# Side-chain replacements in a nanobody against a sulfur carrier subunit

An exposed site that mixes charged, polar and nonpolar groups poses a chemical problem: a binder must cover the nonpolar patches while compensating polar groups for the water it displaces. Here the site comprised a helix and a neighboring strand of the molybdopterin synthase sulfur carrier subunit from an unclassified Candidatus Bathyarchaeota archaeon. All structures were modeled, and all effects on binding are computed estimates that have not been tested experimentally.

Target sequence: MSKIKIKLLGTLKWAAGKEQQEIEAPESINVGELLESLAVNSSRMKSILGKNIIANSRPNMIILINEVEIGLLEGLNTDLLDGDTLTLIPTAHGG

Starting nanobody sequence: QVQLQESGGGLVQAGGSLRLSCAASGSISSINYMGWYRQAPGKEREFVAAIILRGVLQYADSVKGRFTISRDNAKNTVYLQMNSLKPEDTAVYYCAVRLDDPDDTLYWGQGTQVTVSS

Backbone model:
Amino acid sequence: MSKIKIKLLGTLKWAAGKEQQEIEAPESINVGELLESLAVNSSRMKSILGKNIIANSRPNMIILINEVEIGLLEGLNTDLLDGDTLTLIPTAHGG
Amino acid sequence: QVQLQESGGGLVQAGGSLRLSCAASGSISSINYMGWYRQAPGKEREFVAAIILRGVLQYADSVKGRFTISRDNAKNTVYLQMNSLKPEDTAVYYCAVRLDDPDDTLYWGQGTQVTVSS
């Protein structure tokens, strides 16, 4: 099991009721799989995360691992390791 | 329909341990969330621990390092191992499950009493 810190900013902080939490996850988990699990937690989270993480050509959320945007890595297929911090920053949808 | 049966509650001295079990039965397709909540007298029900999709584990800050959640998929049973119990852990503990279905329904058990004496 890996320990992963989740930082939730903007509307996600409001939806979850807290800015930070720590979770334990299988060592083989990637970003996409973890986001899918977080979306199960509540209908409010499901609404925000489900809209932004499915194989969608226009994500409206910035996703960082240890302050590095996943687009510079393997995207949603980027593996999460023990001690990693995943930061989720929703962006406004500019019309 | 889903039926939940909690067990393992009781009276224990501070510093002691208890293990709660919750067995799910009935028309169970795929369970994507199994968790524990608790409610002390005069307080709102609060989250304790959950095991979610892909085996992701989540704990309330107040129980981290003391409580361990685990699951037996073959038996559709979730366990809560509670160590280093404190009087403030005294509550009715409820099991909750969510199925992978369109209704996104959360099913609740009837609860089991945990009492920690000083």
């Amino acid at each position: 099991m890996s320990k992963i810190k989740i930082k939730l900013l903007g509307t996600l902080k409001w939806a979850a009721g807290k800015e930070q939490q720590e979770i334990e996850a299988p060592e083989s988990i990637n970003v996409g799989e973890l986001l899918e699990s977080l979306a199960v937690n509540s209908s409010r989270m499901k609404s925000i995360l489900g809209k932004n993480i499915i194989a969608n050509s226009r994500p409206n959320m910035i996703i960082l691992i240890n302050e590095v945007e996943i687009g510079l890595l393997e995207g949603l297929n980027t593996d999460l390791l023990d001690g990693d911090t995943l930061t989720l920053i929703p962006t406004a949808h500019g019309g | 329909q889903v039926q939940l049966q909690e067990s393992g509650g009781g009276l224990v001295q501070a510093g002691g341990s208890l293990r709660l079990s919750c067995a799910a039965s009935g028309s169970i397709s795929s369970i994507n969330y199994m968790g524990w909540y608790r409610q002390a007298p005069g307080k709102e029900r609060e989250f304790v621990a959950a095991i979610i999709l892909r085996g992701v584990l989540q704990y309330a800050d107040s129980v981290k390092g003391r409580f361990t959640i685990s699951r037996d998929n073959a038996k559709n049973t979730v366990y809560l191992q509670m160590n280093s119990l404190k009087p403030e852990d005294t509550a009715v503990y409820y099991c909750a499950v969510r199925l992978d279905d369109p209704d996104d329904t959360l099913y609740w058990g009837q609860g089991t009493q945990v009492t920690v004496s000083s």

Residues are numbered sequentially along each chain, without an antibody numbering scheme. The nanobody's CDR2 loop initially spanned the helix and strand, while CDR1 and CDR3 approached the target's Val40. Each variant was built from the running best and compared with it.

## CDR2 along the helix

The binder's Leu53, which lay against the target's Glu36, Ser37 and Val40 and hydrogen-bonded to Ser37 through its backbone, was changed to Thr. With this replacement, the modeled complex seemed more loosely bound. No reliable pose emerged, but the shorter, more polar threonine probably covered the helix less well.

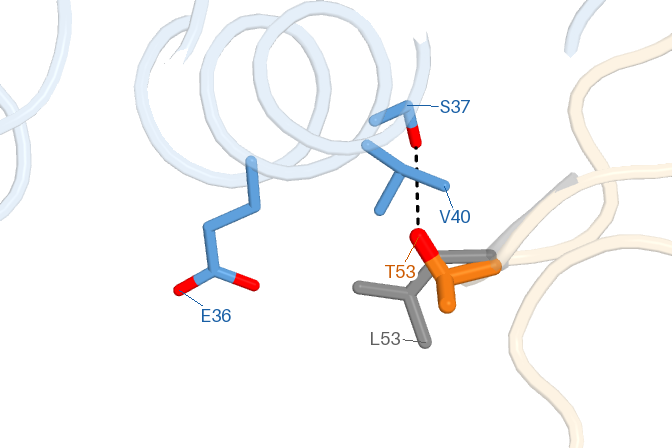
Leu53 to Thr near the target's Glu36, Ser37 and Val40, with the old side chain gray, the new one orange and target residues blue. Each close-up shows one of several predicted models, with close polar atoms joined by dashes; the text counts only contacts that most of the models share.

The next variant combined Leu53 to Pro, Gly55 to Tyr and Tyr59 to Phe. The binder's Gly55 had grazed the target's Met1, Glu24 and Pro26, and Tyr59 had grazed Glu24. This variant was predicted to lose much of its affinity. Its placement was uncertain; proline's constrained backbone or tyrosine's bulk could each have distorted the loop.

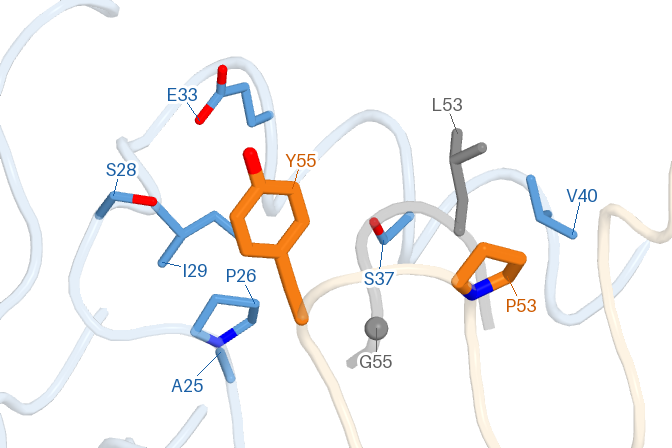
Leu53 to Pro and Gly55 to Tyr, overlaid on the earlier pose, near the target's Pro26, Glu33, Ser37 and Val40.

The binder's Arg54, which formed salt bridges with the target's Glu33 and Glu36, was changed to Phe. In silico, this raised affinity, and the variant became the running best. The ring rested against both glutamates. Exposed salt bridges often barely repay the cost of shedding water, so covering the glutamates' methylene groups may have been worth more.

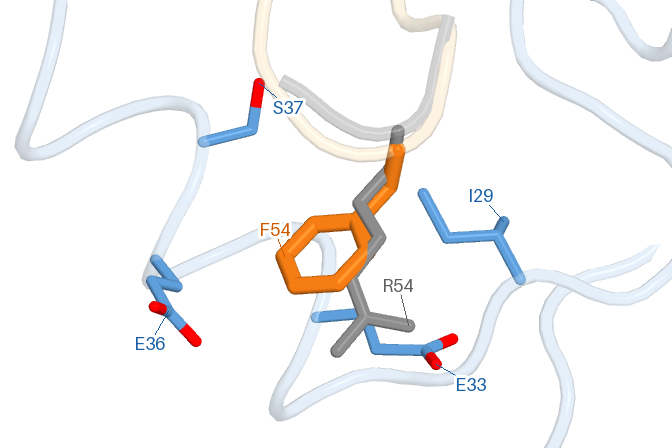
Arg54 to Phe beside the target's Ile29, Glu33, Glu36 and Ser37.

## The strand edge and the end of the helix

Leu57 to Ile was paired with Arg98 to Lys. The binder's Leu57 had contacted the target's Met1 and Glu24, sharing a backbone hydrogen bond with the latter, while Arg98 had bonded to the backbone of Val40 and Asn41. The predicted interaction gained strength over the running best, and both replacements were carried forward.

Ile57 kept the Met1 contact and the backbone bond, Lys98 bonded to Val40, and the binder's Ile52 now reached Asn41. Isoleucine's preference for strand conformations may have helped, although neither replacement was isolated.

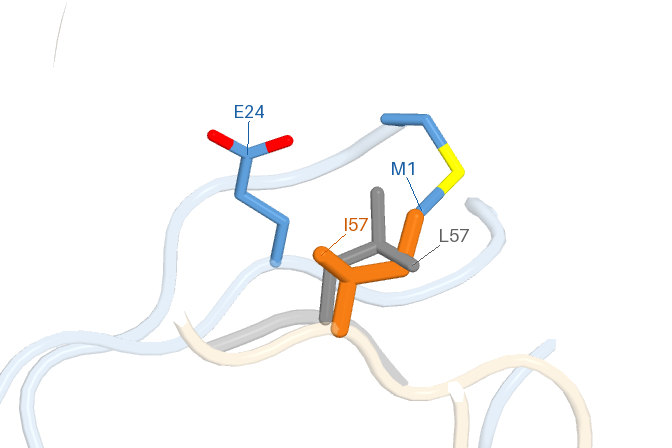
Leu57 to Ile beside the target's Met1 and Glu24.

The binder's Lys98, bonded to the backbone of the target's Val40, was then changed to Glu. The predicted result was a large loss of binding relative to the running best, and no dependable pose was found. Carbonyls at the end of a helix favor positively charged hydrogen-bond donors, so a carboxylate was probably repelled.

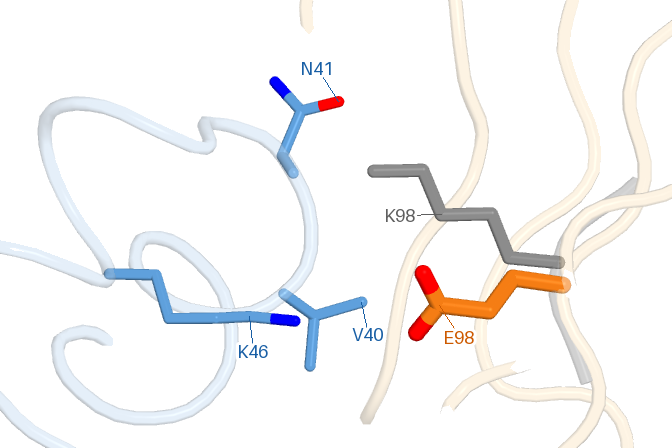
Lys98 to Glu near the target's Val40, Asn41 and Lys46.

## The CDR1 and CDR3 margins

The binder's Asn32, in slight contact with the target's Val40, was changed to Ile. This variant was predicted to be about as good a binder as the running best and was not retained. Isoleucine settled against Val40, but that small nonpolar contact apparently added little.

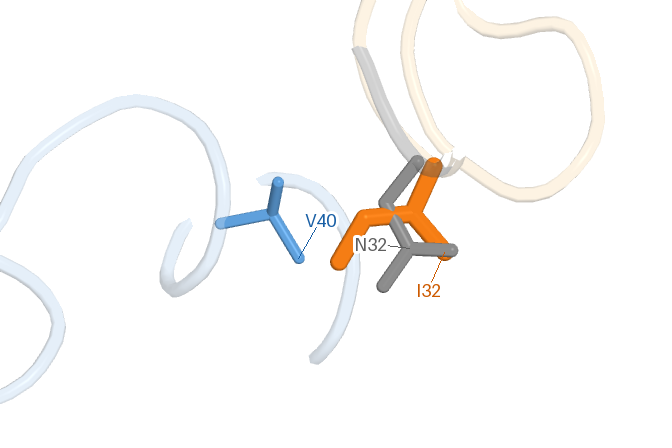
Asn32 to Ile beside the target's Val40.

The binder's Thr105, which had no persistent target contact, was changed to Ile. The modeled complex seemed about as tightly bound, and the running best stood. Ile105 also stayed clear of the target, which probably explained the indifference despite small contact shifts elsewhere.

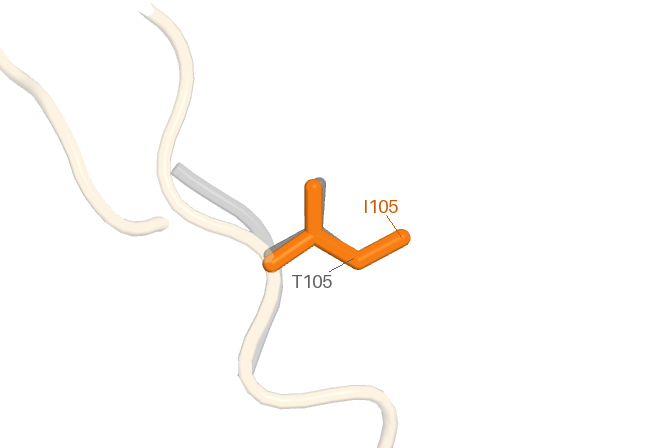
Thr105 to Ile, with no target residue close enough to be drawn.

## CDR2 and the flanking loops

One variant combined Ile52 to Thr, Gly55 to Ile and Asp104 to Ser. The binder's Ile52 had covered the target's Ser37, Val40 and Asn41, Gly55 had skimmed Met1 and Glu24 through Pro26, and Asp104 had brushed Val40, Ser43 and Lys46. The variant lost substantial predicted affinity.

Thr52 hydrogen-bonded to Ser37, Ile55 met Pro26, and both Ser104 and the backbone of the binder's Pro102 bonded to Lys46. However, Leu53 lost its hold on Glu36 and Ser37, suggesting that the new bonds could not offset a displaced CDR2.

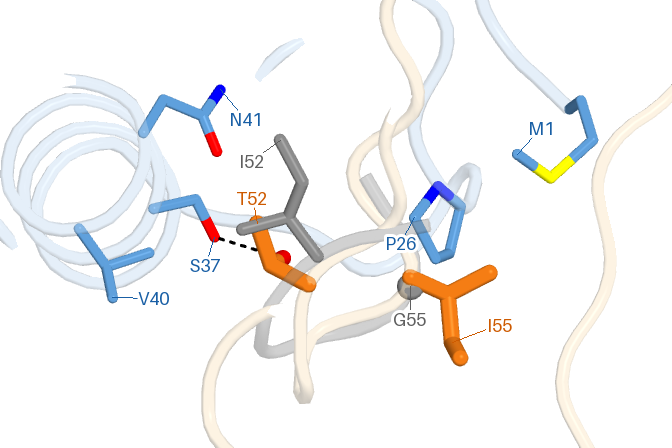
Ile52 to Thr and Gly55 to Ile near the target's Met1, Pro26, Ser37, Val40 and Asn41.

Leu53 to Ala and Phe54 to Met altered the binder residues that together covered the target's Glu33, Glu36, Ser37 and Val40. In silico, the pair lowered affinity sharply. Ala53 made no lasting contact, and Met54 reached only Glu33. Reduced coverage of the helix was the likely cause, though the share of each replacement was unresolved.

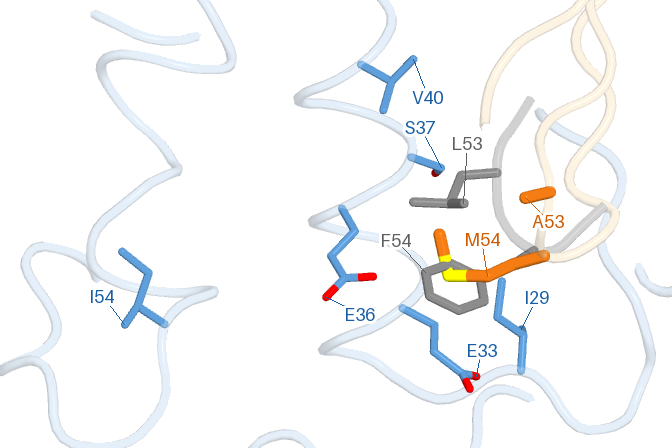
Phe54 to Met and Leu53 to Ala near the target's Glu33, Glu36, Ser37 and Val40.

Asn32 to Arg, Ile52 to Gly and Ile57 to Leu were introduced together. The binder's Asn32 had skirted the target's Val40, Ile52 had lain on the helix, and Ile57 had met Met1 and Glu24. The computed interaction lost strength against the running best. Arg32 formed a salt bridge with Glu36 and Leu57 preserved the backbone bond, but Gly52 scarcely reached the helix. The missing side chain plausibly outweighed the new charge pair.

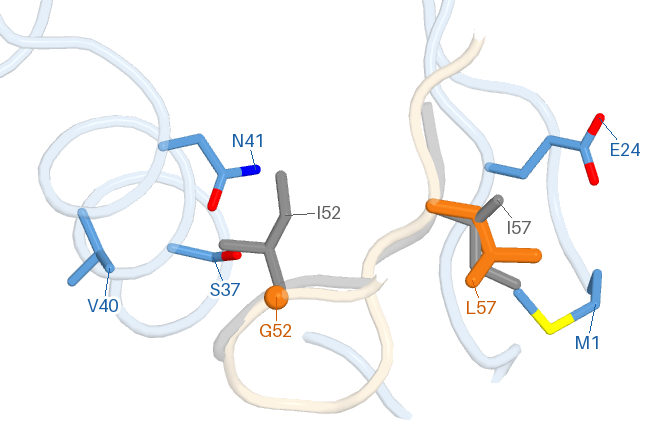
Ile57 to Leu and Ile52 to Gly near the target's Met1, Glu24, Ser37, Val40 and Asn41.

Another variant combined Gly55 to Leu, Tyr59 to Pro and Lys98 to Leu. The binder's Gly55 and Tyr59 had lightly touched the target around Glu24, and Lys98 had bonded to Val40. The prediction was a large loss of binding, with no trustworthy pose. Leucine at 98 could not donate a side-chain hydrogen bond, but crowding at 55 or a proline-disrupted strand could also have been responsible.

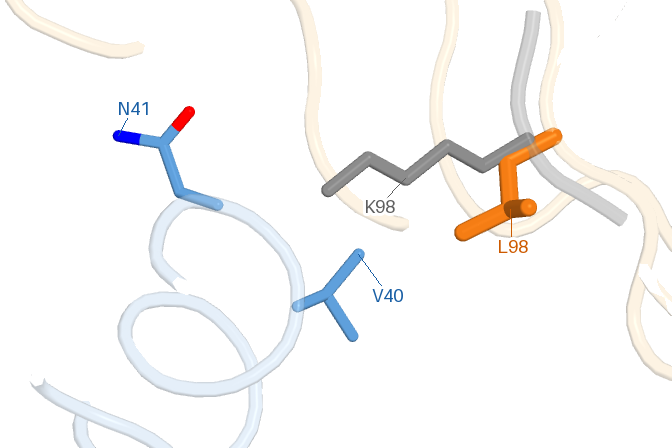
Lys98 to Leu, overlaid on the earlier pose, near the target's Val40 and Asn41.

Gly55 to Ile, Val56 to Ile and Ile57 to Leu changed the stretch of binder beside the target's Met1 and Glu24, where Val56 nestled among Ile23, Leu34 and Ser37. This variant was predicted to be a far worse binder than the running best and could not be placed reliably. Extra bulk may have crowded the space between strand and helix. Every variant lacking Gly55 had fared similarly, although each carried other replacements.

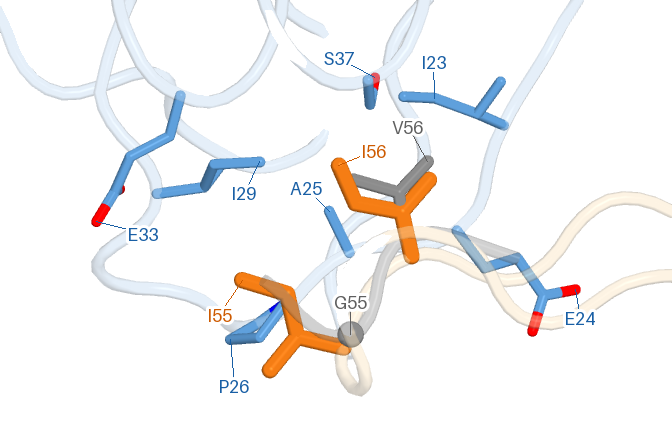
Val56 to Ile and Gly55 to Ile near the target's Ile23, Glu24, Pro26, Glu33 and Ser37.

## The aromatic residues beside the interface

The binder's Tyr59, only marginally in contact with the target's Glu24, was changed to Ala. The modeled complex seemed about as tightly bound, and the replacement was not kept. Ala59 made no consistent contact, while the binder's Lys64 bonded to the backbone of the target's Glu22. The ring appeared dispensable for binding.

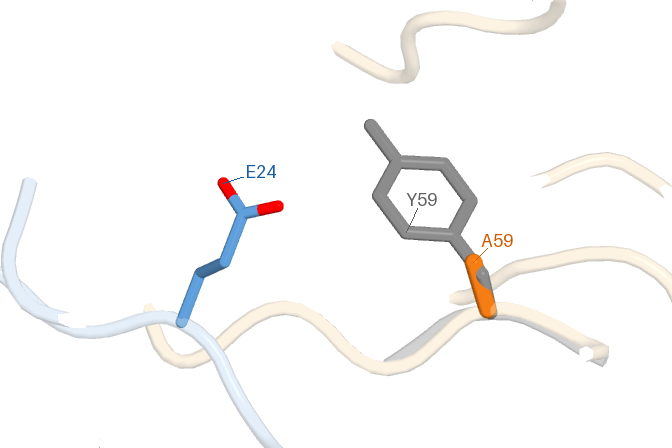
Tyr59 to Ala near the target's Glu24.

The binder's Tyr33, which lightly touched the target's Val40 and Asn41, was changed to His. The variant was predicted to lose much of its affinity. His33 hydrogen-bonded to Asn41 and the binder's Asp61 paired with the target's Lys18, but Ile52 and Leu53 both lost contact with Val40. Tyrosine may therefore have held these neighbors in position.

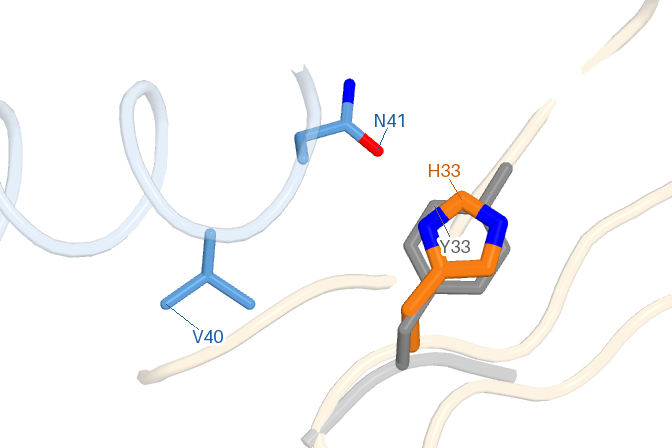
Tyr33 to His beside the target's Val40 and Asn41.

## The helix face around Ser37 and Val40

The binder's Leu53, lying across the target's Glu36, Ser37 and Val40, was changed to Ser. In silico, this lowered affinity. Serine only grazed those residues, consistent with the other replacements here in suggesting a need for leucine's nonpolar reach.

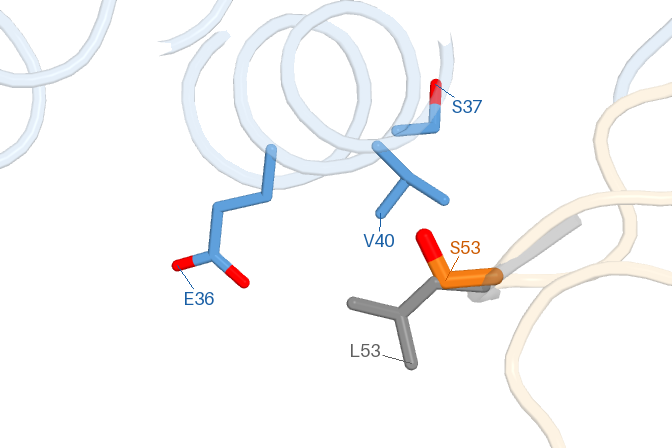
Leu53 to Ser near the target's Glu36, Ser37 and Val40.

Asn32 to Ile, Ile52 to Leu and Phe54 to His were combined. The binder's Asn32 had brushed the target's Val40, Ile52 had contacted Ser37, Val40 and Asn41, and Phe54 had covered Glu33 and Glu36. The predicted interaction gained strength, and the variant became the running best.

Ile32 met Val40, Leu52 retained only Ser37, and His54 rested on Glu33 while hydrogen-bonding to Glu36. Leu53 lost some helix contact, but Lys98 and Asp104 gained bonds to the backbone of the target's Asn41 and Ser43, respectively. Histidine may have combined ring coverage with a polar partner for glutamate, although its contribution was not isolated.

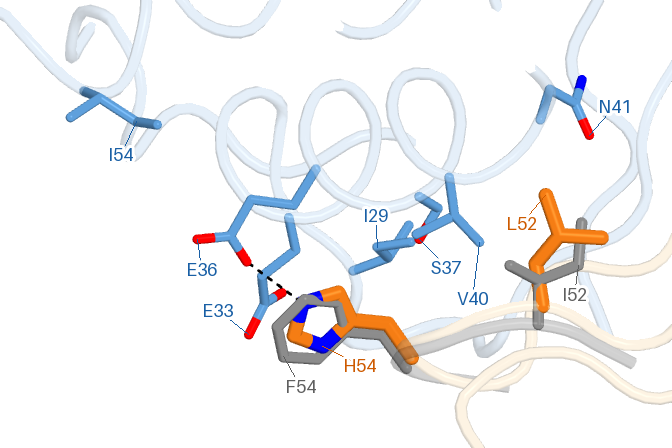
Phe54 to His and Ile52 to Leu near the target's Glu33, Glu36, Ser37, Val40 and Asn41.

## What the target favors

This last variant was the best overall, with a confidently modeled interface and far better predicted binding than the start. It carried Ile32, Leu52, His54, Ile57 and Lys98.

Final nanobody sequence: QVQLQESGGGLVQAGGSLRLSCAASGSISSIIYMGWYRQAPGKEREFVAAILLHGVIQYADSVKGRFTISRDNAKNTVYLQMNSLKPEDTAVYYCAVKLDDPDDTLYWGQGTQVTVSS

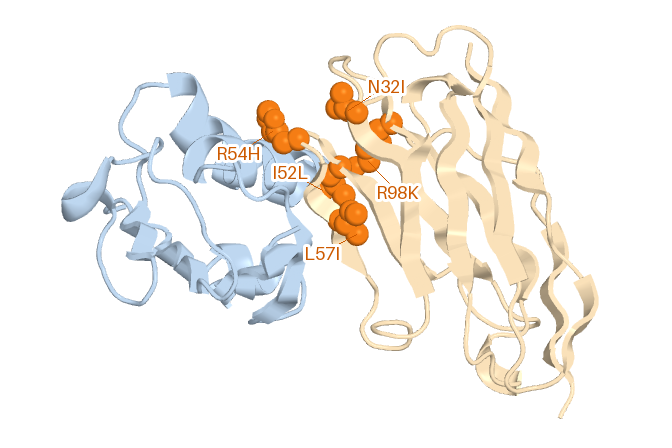
The final complex, with the target pale blue, the binder pale orange and side chains differing from the start as orange spheres.

The predictions favored nonpolar coverage of the target's Ser37 and Val40, supplied by Leu or Ile at binder position 52 and Leu at 53, with Tyr33 alongside. They favored a ring at 54 over Glu33 and Glu36, and a positively charged donor at 98 for the backbone of Val40 and Asn41. Toward the strand, the best designs kept Gly55, Val56 against the target's Ile23 and Leu34, and an aliphatic residue at 57 whose backbone paired with Glu24.

The predictions argued against small or polar residues at 53, an acid at 98 and histidine at 33. Shrinking position 52 or enlarging 55 also looked unfavorable, though only in combinations. Single replacements at 32, 59 and 105 changed little, and new polar bonds did not rescue variants that gave up coverage of the helix.